Target: glutaredoxin from Pseudomonadota

Target sequence: MSRSVLDQSCIHPSAVSSVGGGYQETLNEVQQALAENSIVVVGMAQNPFCRKARQQLQKSGHSFCDLSYGSYFSQWHRRLAIKLWSGWPSLPMVFVNGVLIGGANELQALASSGELDTLLSDKK

Starting nanobody binder, numbered sequentially along the chain: QVQLVESGGGSVQAGGSLRLSCAASGVTSSVYNMGWFRQAPGKQREFVAAIDLEDGSTYYADSVKGRFTITRDNAKNTMYLQMDSLKPEDTAVYYCNAVEWPSEYDIRNYWGQGTQVTVSS

Structure prediction before any mutation:
């Protein structure tokens, strides 16, 4: 079941260009990183959960692409656009083989269960 | 509850120095960041400097880099902003800020009352 989004027929044409928060160049950058890397972390500076996710991946020896957009007082519109695009409400966002697995807590759970290594072994 | 009290503001001539202090109480282990913001008359509040309480990393606005230094004293839960080579453009009310992450989804900002800094030419 896909998440609820407002149907485009319910959006006035004058508002269409503002839906989604903009920053298409940033969204393209994220999508390119997903195509090129087994693990991508989308995050920001000064966020302890972003640090936790990075540290977990470093400790497990996995290489990853680290996309960092600003700090808690800069680039917040850019981060909002990414959240609107993915539907994930916080940072970090962790992707494994292009699939959003969640944030720091979800990554830790997958790593602890061994499922992270299983997901990485399942090549497509 | 995090409470922040600024002090050390005042008037100084251009080229002078001031040191702001921010005394924090109610700081829990989920407070990960502290910093300084400023607001000049007729302008939006702007970022000045921040320190990560976990690893000590510091961040500065371009307009103050090389002139201002943020530090903290863990024993006193006090953060400082050393402001050197002050310019009239630095005139503003300076606010202490703390950022708490009780969880991945819950981000809370705390603000002090502000302290006035006036730099005359």
């Amino acid at each position: 079941m896909s998440r609820s989004v407002l149907d485009q027929s319910c959006i006035h044409p004058s508002a269409v260009s503002s839906v989604g928060g903009g920053y298409q160049e940033t969204l393209n950058e994220v999508q390119q990183a997903l195509a090129e890397n087994s693990i991508v972390v989308v995050g920001m500076a000064q966020n302890p959960f972003c640090r936790k996710a990075r540290q977990q991946l470093q400790k497990s020896g996995h290489s990853f692409c680290d996309l960092s957009y600003g700090s808690y007082f800069s680039q917040w519109h850019r981060r909002l656009a990414i959240k609107l695009w993915s539907g994930w409400p916080s940072l970090p966002m962790v992707f494994v083989n292009g699939v959003l697995i969640g944030g720091a807590n979800e990554l830790q759970a997958l790593a602890s269960s061994g499922e992270l290594d299983t997901l990485l072994s399942d090549k497509k | 509850q995090v409470q922040l009290v600024e002090s050390g503001g005042g008037s100084v001539q251009a080229g002078g120095s001031l040191r702001l202090s921010c005394a924090a109480s109610g700081v829990t282990s989920s407070v990960y960041n502290m910093g300084w913001f400023r607001q000049a008359p007729g302008k939006q509040r702007e970022f000045v400097a921040a320190i990560d309480l976990e690893d000590g990393s510091t961040y500065y606005a371009d307009s103050v880099k090389g002139r201002f230094t943020i530090t903290r004293d863990n024993a006193k839960n006090t953060m400082y902003l050393q402001m050197d080579s002050l310019k009239p453009e630095d005139t503003a009310v300076y606010y202490c800020n703390a950022v708490e992450w009780p969880s991945e989804y819950d981000i809370r900002n705390y603000w002090g009352q502000g302290t006035q800094v006036t730099v005359s030419s």

All structures and binding outcomes here are computer predictions, not measurements.

## Design 1

The binder's D52 (CDR2) forms a salt bridge with target R51. Its E104 (CDR3) touches target F49 and G103 and hydrogen-bonds to A104 and N105, close to the like-charged E106. Can the binder take D52->E/E104->H without losing binding?

Prediction: No, binding likely drops sharply. No reliable pose emerges, and either mutation could be responsible.

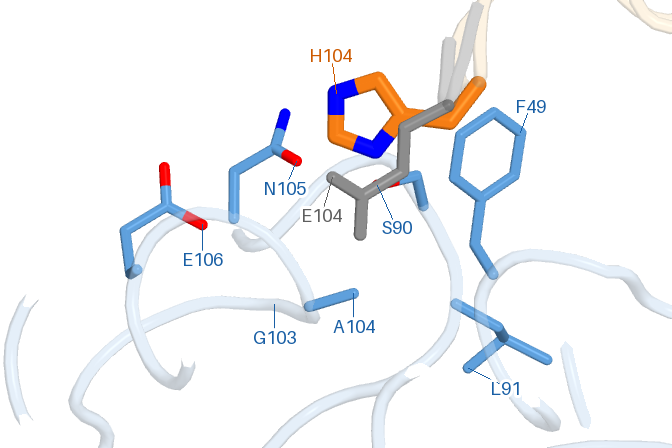
E104->H near target F49, N105 and E106, with the old side chain gray, the new one orange and target residues blue. In every panel, a dashed line is a polar contact in that particular model; some don't hold up in repeat predictions, and the text doesn't count them.

## Design 2

In CDR1, N33 hydrogen-bonds to target Q46 and rests against Y72. What is the expected affinity change for N33->V/E104->Q?

Prediction: An increase, making this the running best. V33 packs against target Q46 and Y72. Q104 hydrogen-bonds to target E106 and the backbone of A104 and N105, while its own backbone bonds to S90. Replacing charge repulsion with a hydrogen bond plausibly helps, though valine may contribute too.

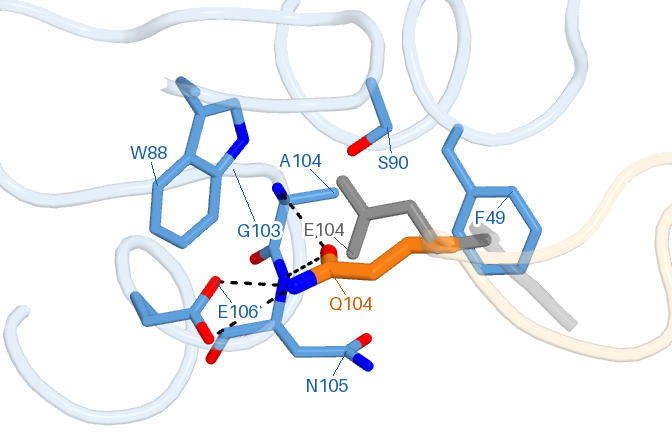
E104->Q beside target S90, A104, N105 and E106.

## Design 3

Next to the binder's Q104, Y105 lies against target W88 and P89 and hydrogen-bonds to E106. Does Q104->T/Y105->I help, hurt or make no difference?

Prediction: It hurts badly, leaving no dependable pose. Threonine may be too short for glutamine's hydrogen bonds, but isoleucine's effect cannot be separated.

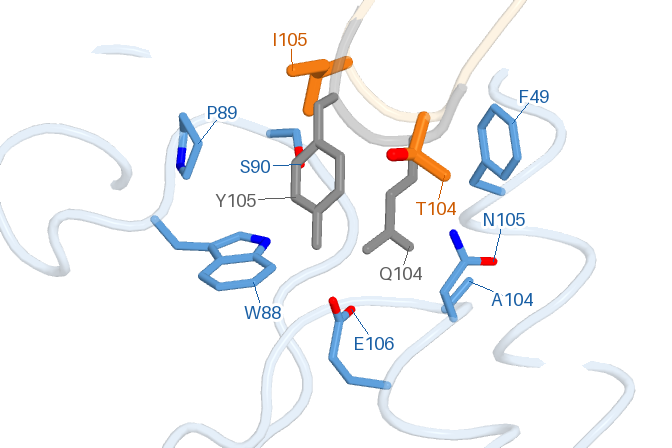
Q104->T/Y105->I near target W88, P89, N105 and E106.

## Design 4

G35 in CDR1 only grazes target Y72. If the binder carried G35->N/Y105->S, giving up that tyrosine's contacts, would it bind more strongly?

Prediction: No, it would weaken. N35 meets target F73, while S105 just brushes S90. Binder F37 shifts from target Y72 to F73, and binder A50 and Y59 lose their contacts with these rings. Asparagine may crowd this aromatic patch.

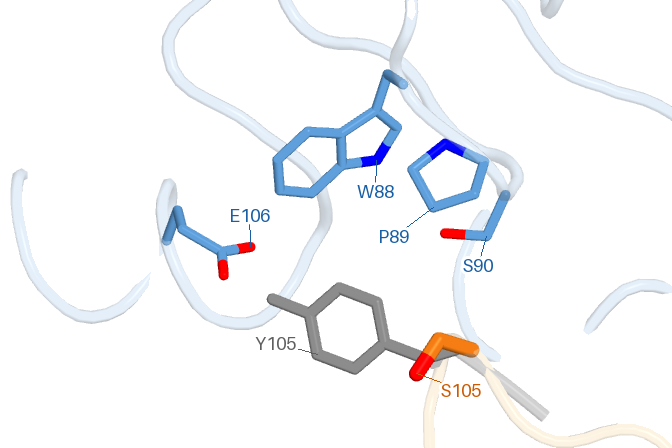
Y105->S near target W88, P89, S90 and E106.

## Design 5

In CDR3, N97 hydrogen-bonds to target Y72, and I107 has no lasting contact. Can the binder accept N97->M/I107->V with binding intact?

Prediction: Yes, binding should improve, and this becomes the running best. M97 packs against target F73 and V107 against Y72. Binder V33 and F37 switch from Y72 to F73, while W101 gains Y72. The two target loop rings seem to suit nonpolar neighbours.

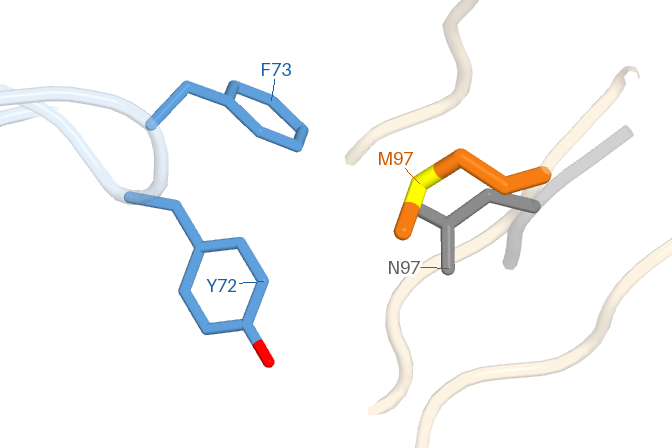
N97->M beside target Y72 and F73.

## Design 6

CDR3's W101 covers target N47, P48, F49 and Y72, while S103 skims F49. What affinity change is expected from W101->G/S103->E?

Prediction: A large decrease, with no credible pose. Removing the broad tryptophan ring is the likelier cause, though the added charge could also matter.

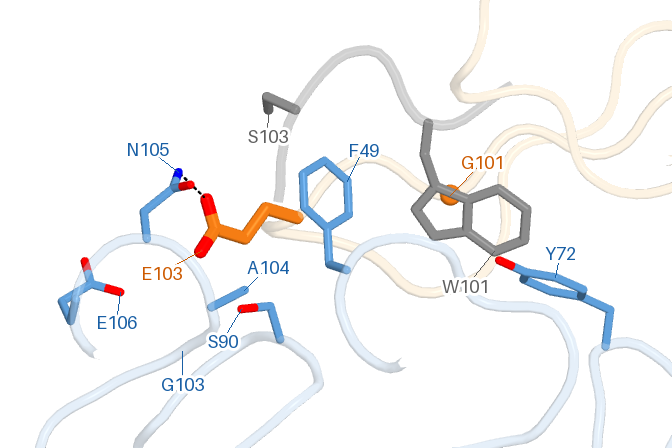
W101->G/S103->E near target F49, Y72 and E106.

## Design 7

Y32 in CDR1 rests on target P48, in a helix, and Y105 still touches target W88, P89 and E106. Is Y32->I/Y105->W helpful, harmful or neutral?

Prediction: Very harmful. The model cannot place the binder confidently. Isoleucine lacks a flat ring to lay against proline, and tryptophan may be too bulky.

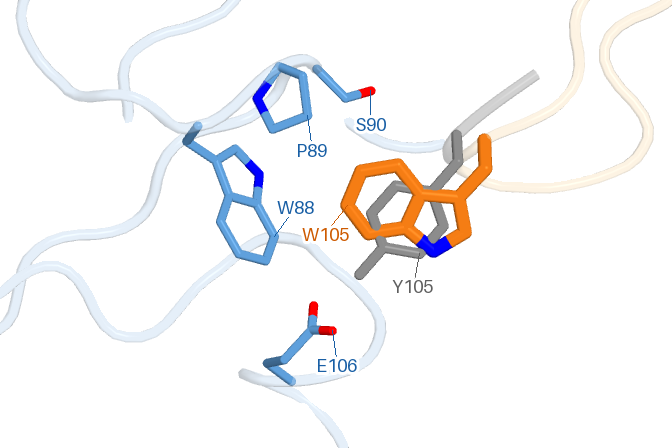
Y105->W near target W88, P89 and E106.

## Design 8

The binder's V33 sits against target Q46 and F73, and S103 lightly touches F49. Would V33->R/S103->N strengthen binding?

Prediction: No, it would weaken greatly, with no trustworthy pose. A long, charged arginine probably fits poorly in valine's place, although it is not tested alone.

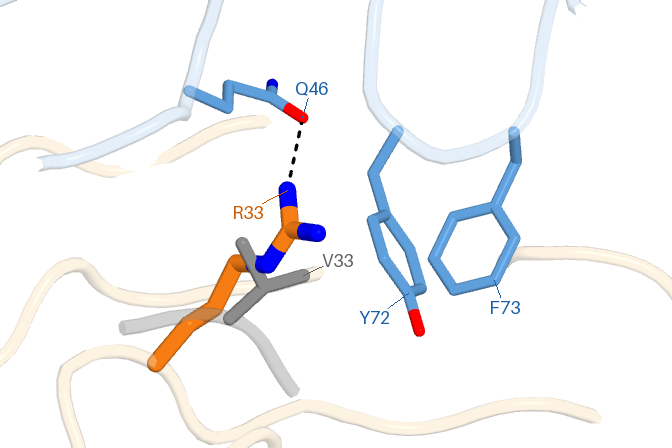
V33->R near target Q46, Y72 and F73.

## Design 9

Binder Y32 contacts target P48, and Y105 contacts W88, P89 and E106. Can Y32->I/Y105->K go in at no cost to binding?

Prediction: No, binding likely falls steeply. I32 touches target Q46 and P48, K105 only grazes W88, P89 and S90, and binder Q104 loses its bond to S90. Sharing Y32->I with design 7 casts suspicion on that mutation, without proving it responsible.

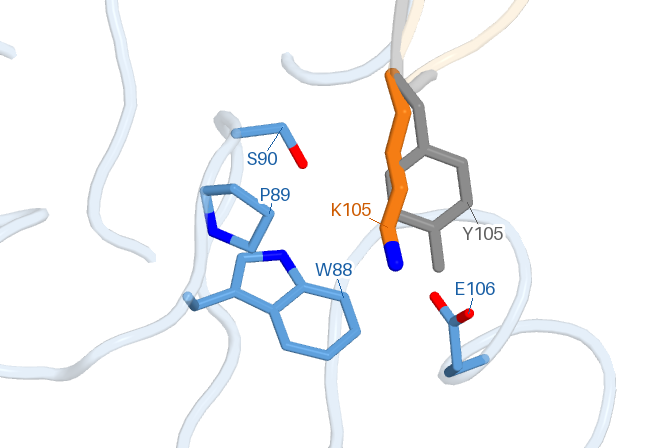
Y105->K near target W88, P89, S90 and E106.

## Design 10

Binder S103 brushes target F49, while Q104 hydrogen-bonds to target S90, A104, N105 and E106. How is affinity expected to change with S103->Y/Q104->S?

Prediction: It drops sharply, and no convincing pose remains. As in design 3, a shorter residue at 104 may fail to reach the target helix. The bulky Y103 could also interfere.

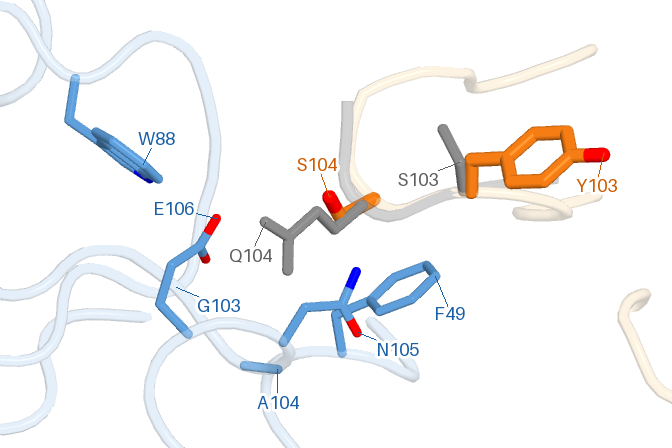
S103->Y/Q104->S near target F49, A104, N105 and E106.

## Design 11

V33 touches target Q46 and F73, whereas D106 in CDR3 has no persistent contact. How does V33->I/D106->Y rate: helpful, harmful or neutral?

Prediction: Strongly harmful. I33 keeps valine's partners and adds target Y72, and Y106 finds none. Binder Y105 loses target W88, and binder N109 loses Y72. These modest shifts do not readily explain so large a drop.

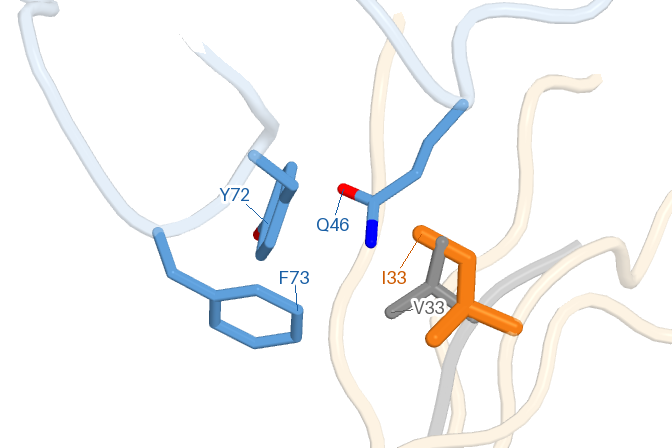
V33->I beside target Q46, Y72 and F73.

## Design 12

In CDR2, D55 just reaches target R51, and Y59 leans on target Q46. With D55->M/Y59->G, would binding get stronger?

Prediction: No, it would weaken. M55 packs against R51, but G59 has no stable contact. Losing the tyrosine ring, a negative charge near R51, or both may account for this.

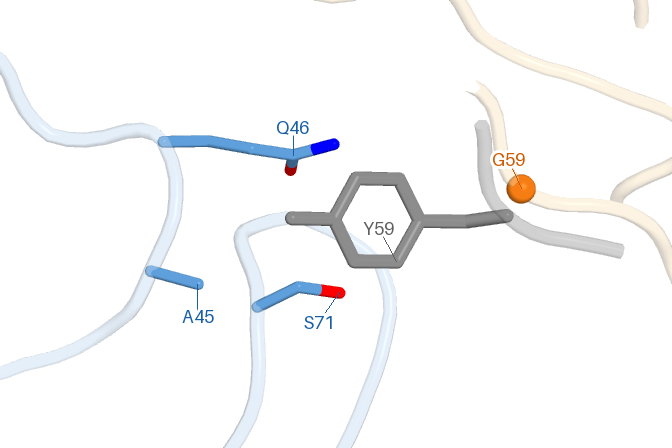
Y59->G near target A45, Q46 and S71.

## Design 13

Binder D52 pairs with the positive charge of target R51, and S103 grazes F49. Can the binder carry D52->Y/S103->N and keep its binding?

Prediction: No, binding likely drops. Y52 packs against target Q46, P48 and R51, while N103 still only grazes F49. Binder D55 takes up a salt bridge with R51, but E54 loses its packing there and Y105 loses target W88. The ring apparently cannot replace aspartate's short, charged side chain.

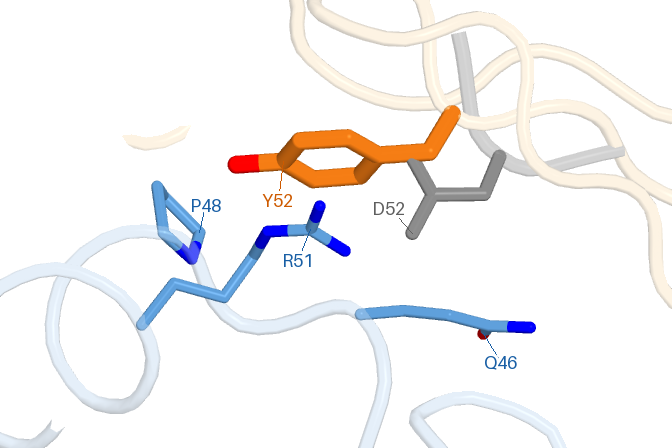
D52->Y beside target Q46, P48 and R51.

## Design 14

The binder's Y32 lies on target P48, and V99 in CDR3 lies on target Y72. What is the expected effect of Y32->E/V99->Q on affinity?

Prediction: A large decrease, without a reliable pose. Both mutations put polar groups against rings, probably sacrificing hydrophobic packing.

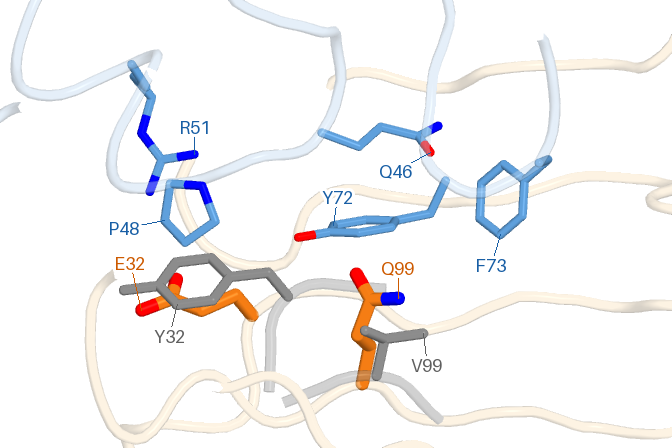
Y32->E/V99->Q near target P48, Y72 and F73.

## Design 15

S30 in CDR1 makes no regular contact, while Y105 touches target W88, P89 and E106. Does S30->N/Y105->S help, hurt or leave binding unchanged?

Prediction: It helps, giving a new running best. N30 stays clear of the target and S105 only skims target S90, so contacts do not explain the gain. Y105 is evidently dispensable here, which hints that G35->N caused the loss in design 4, though the background differs.

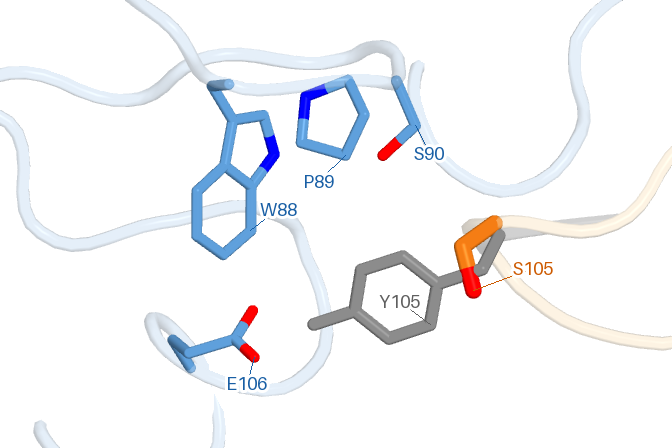
Y105->S near target W88, P89, S90 and E106.

## Design 16

Binder V33 packs against target Q46 and F73, and E54 in CDR2 against target R51. Would the binder hold more tightly with V33->N/E54->Y?

Prediction: No, it would weaken greatly. N33 hydrogen-bonds to the backbone of target Q46 but no longer packs on F73. Y54 still touches R51, without a complementary charge. Binder D52 loses target Q46, and Y59 loses S71. Either mutation could drive the decline.

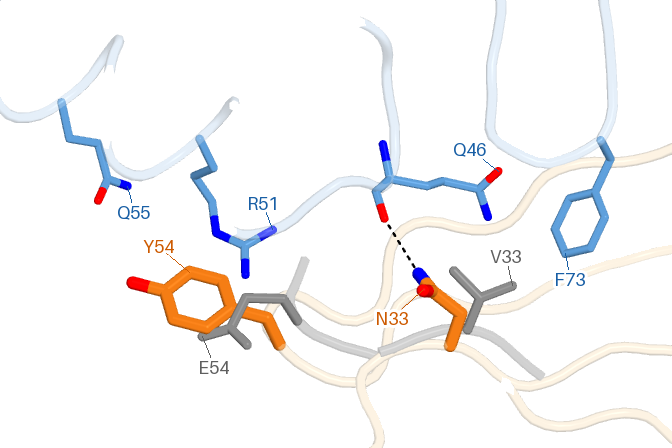
V33->N/E54->Y near target Q46, R51 and F73.

## What the target wants

Design 15 is the overall best, predicted to bind far better than the start, with a confidently modelled interface. It carries S30->N/N33->V/N97->M/E104->Q/Y105->S/I107->V.

Final sequence: QVQLVESGGGSVQAGGSLRLSCAASGVTSNVYVMGWFRQAPGKQREFVAAIDLEDGSTYYADSVKGRFTITRDNAKNTMYLQMDSLKPEDTAVYYCMAVEWPSQSDVRNYWGQGTQVTVSS

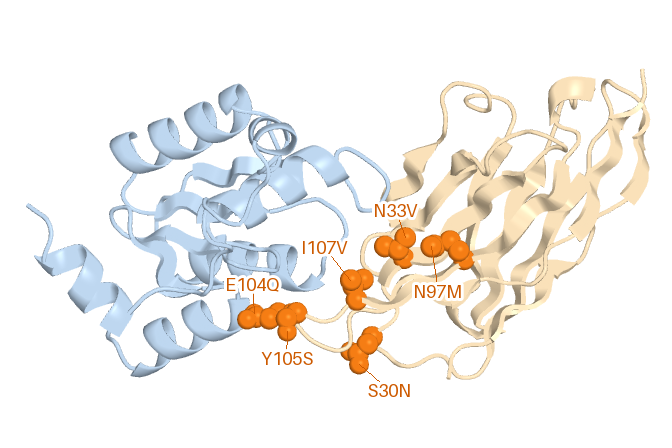
The final complex, with the target pale blue, the binder pale orange and side chains that differ from the start as orange spheres.

Because mutations come in pairs, each position's role is an inference. The predictions favor nonpolar cover for target Y72 and F73: binder V33, M97, A50 and framework F37 and F47 around F73, with V99, W101 and V107 against Y72. They also favor aromatic rings at binder 32 and 101 over target P48, and at 59 beside Q46.

Target R51 appears to want acidic partners, supplied by binder D52, E54 and D55. At the target's A104 to E106 helix, the predictions favor a neutral glutamine at binder 104, long enough to make the hydrogen bonds. A small serine suffices at 105.

The predictions argue against shortening Q104, removing the rings at 32, 59 or 101, giving up acids near target R51, and placing larger or polar side chains at binder 33.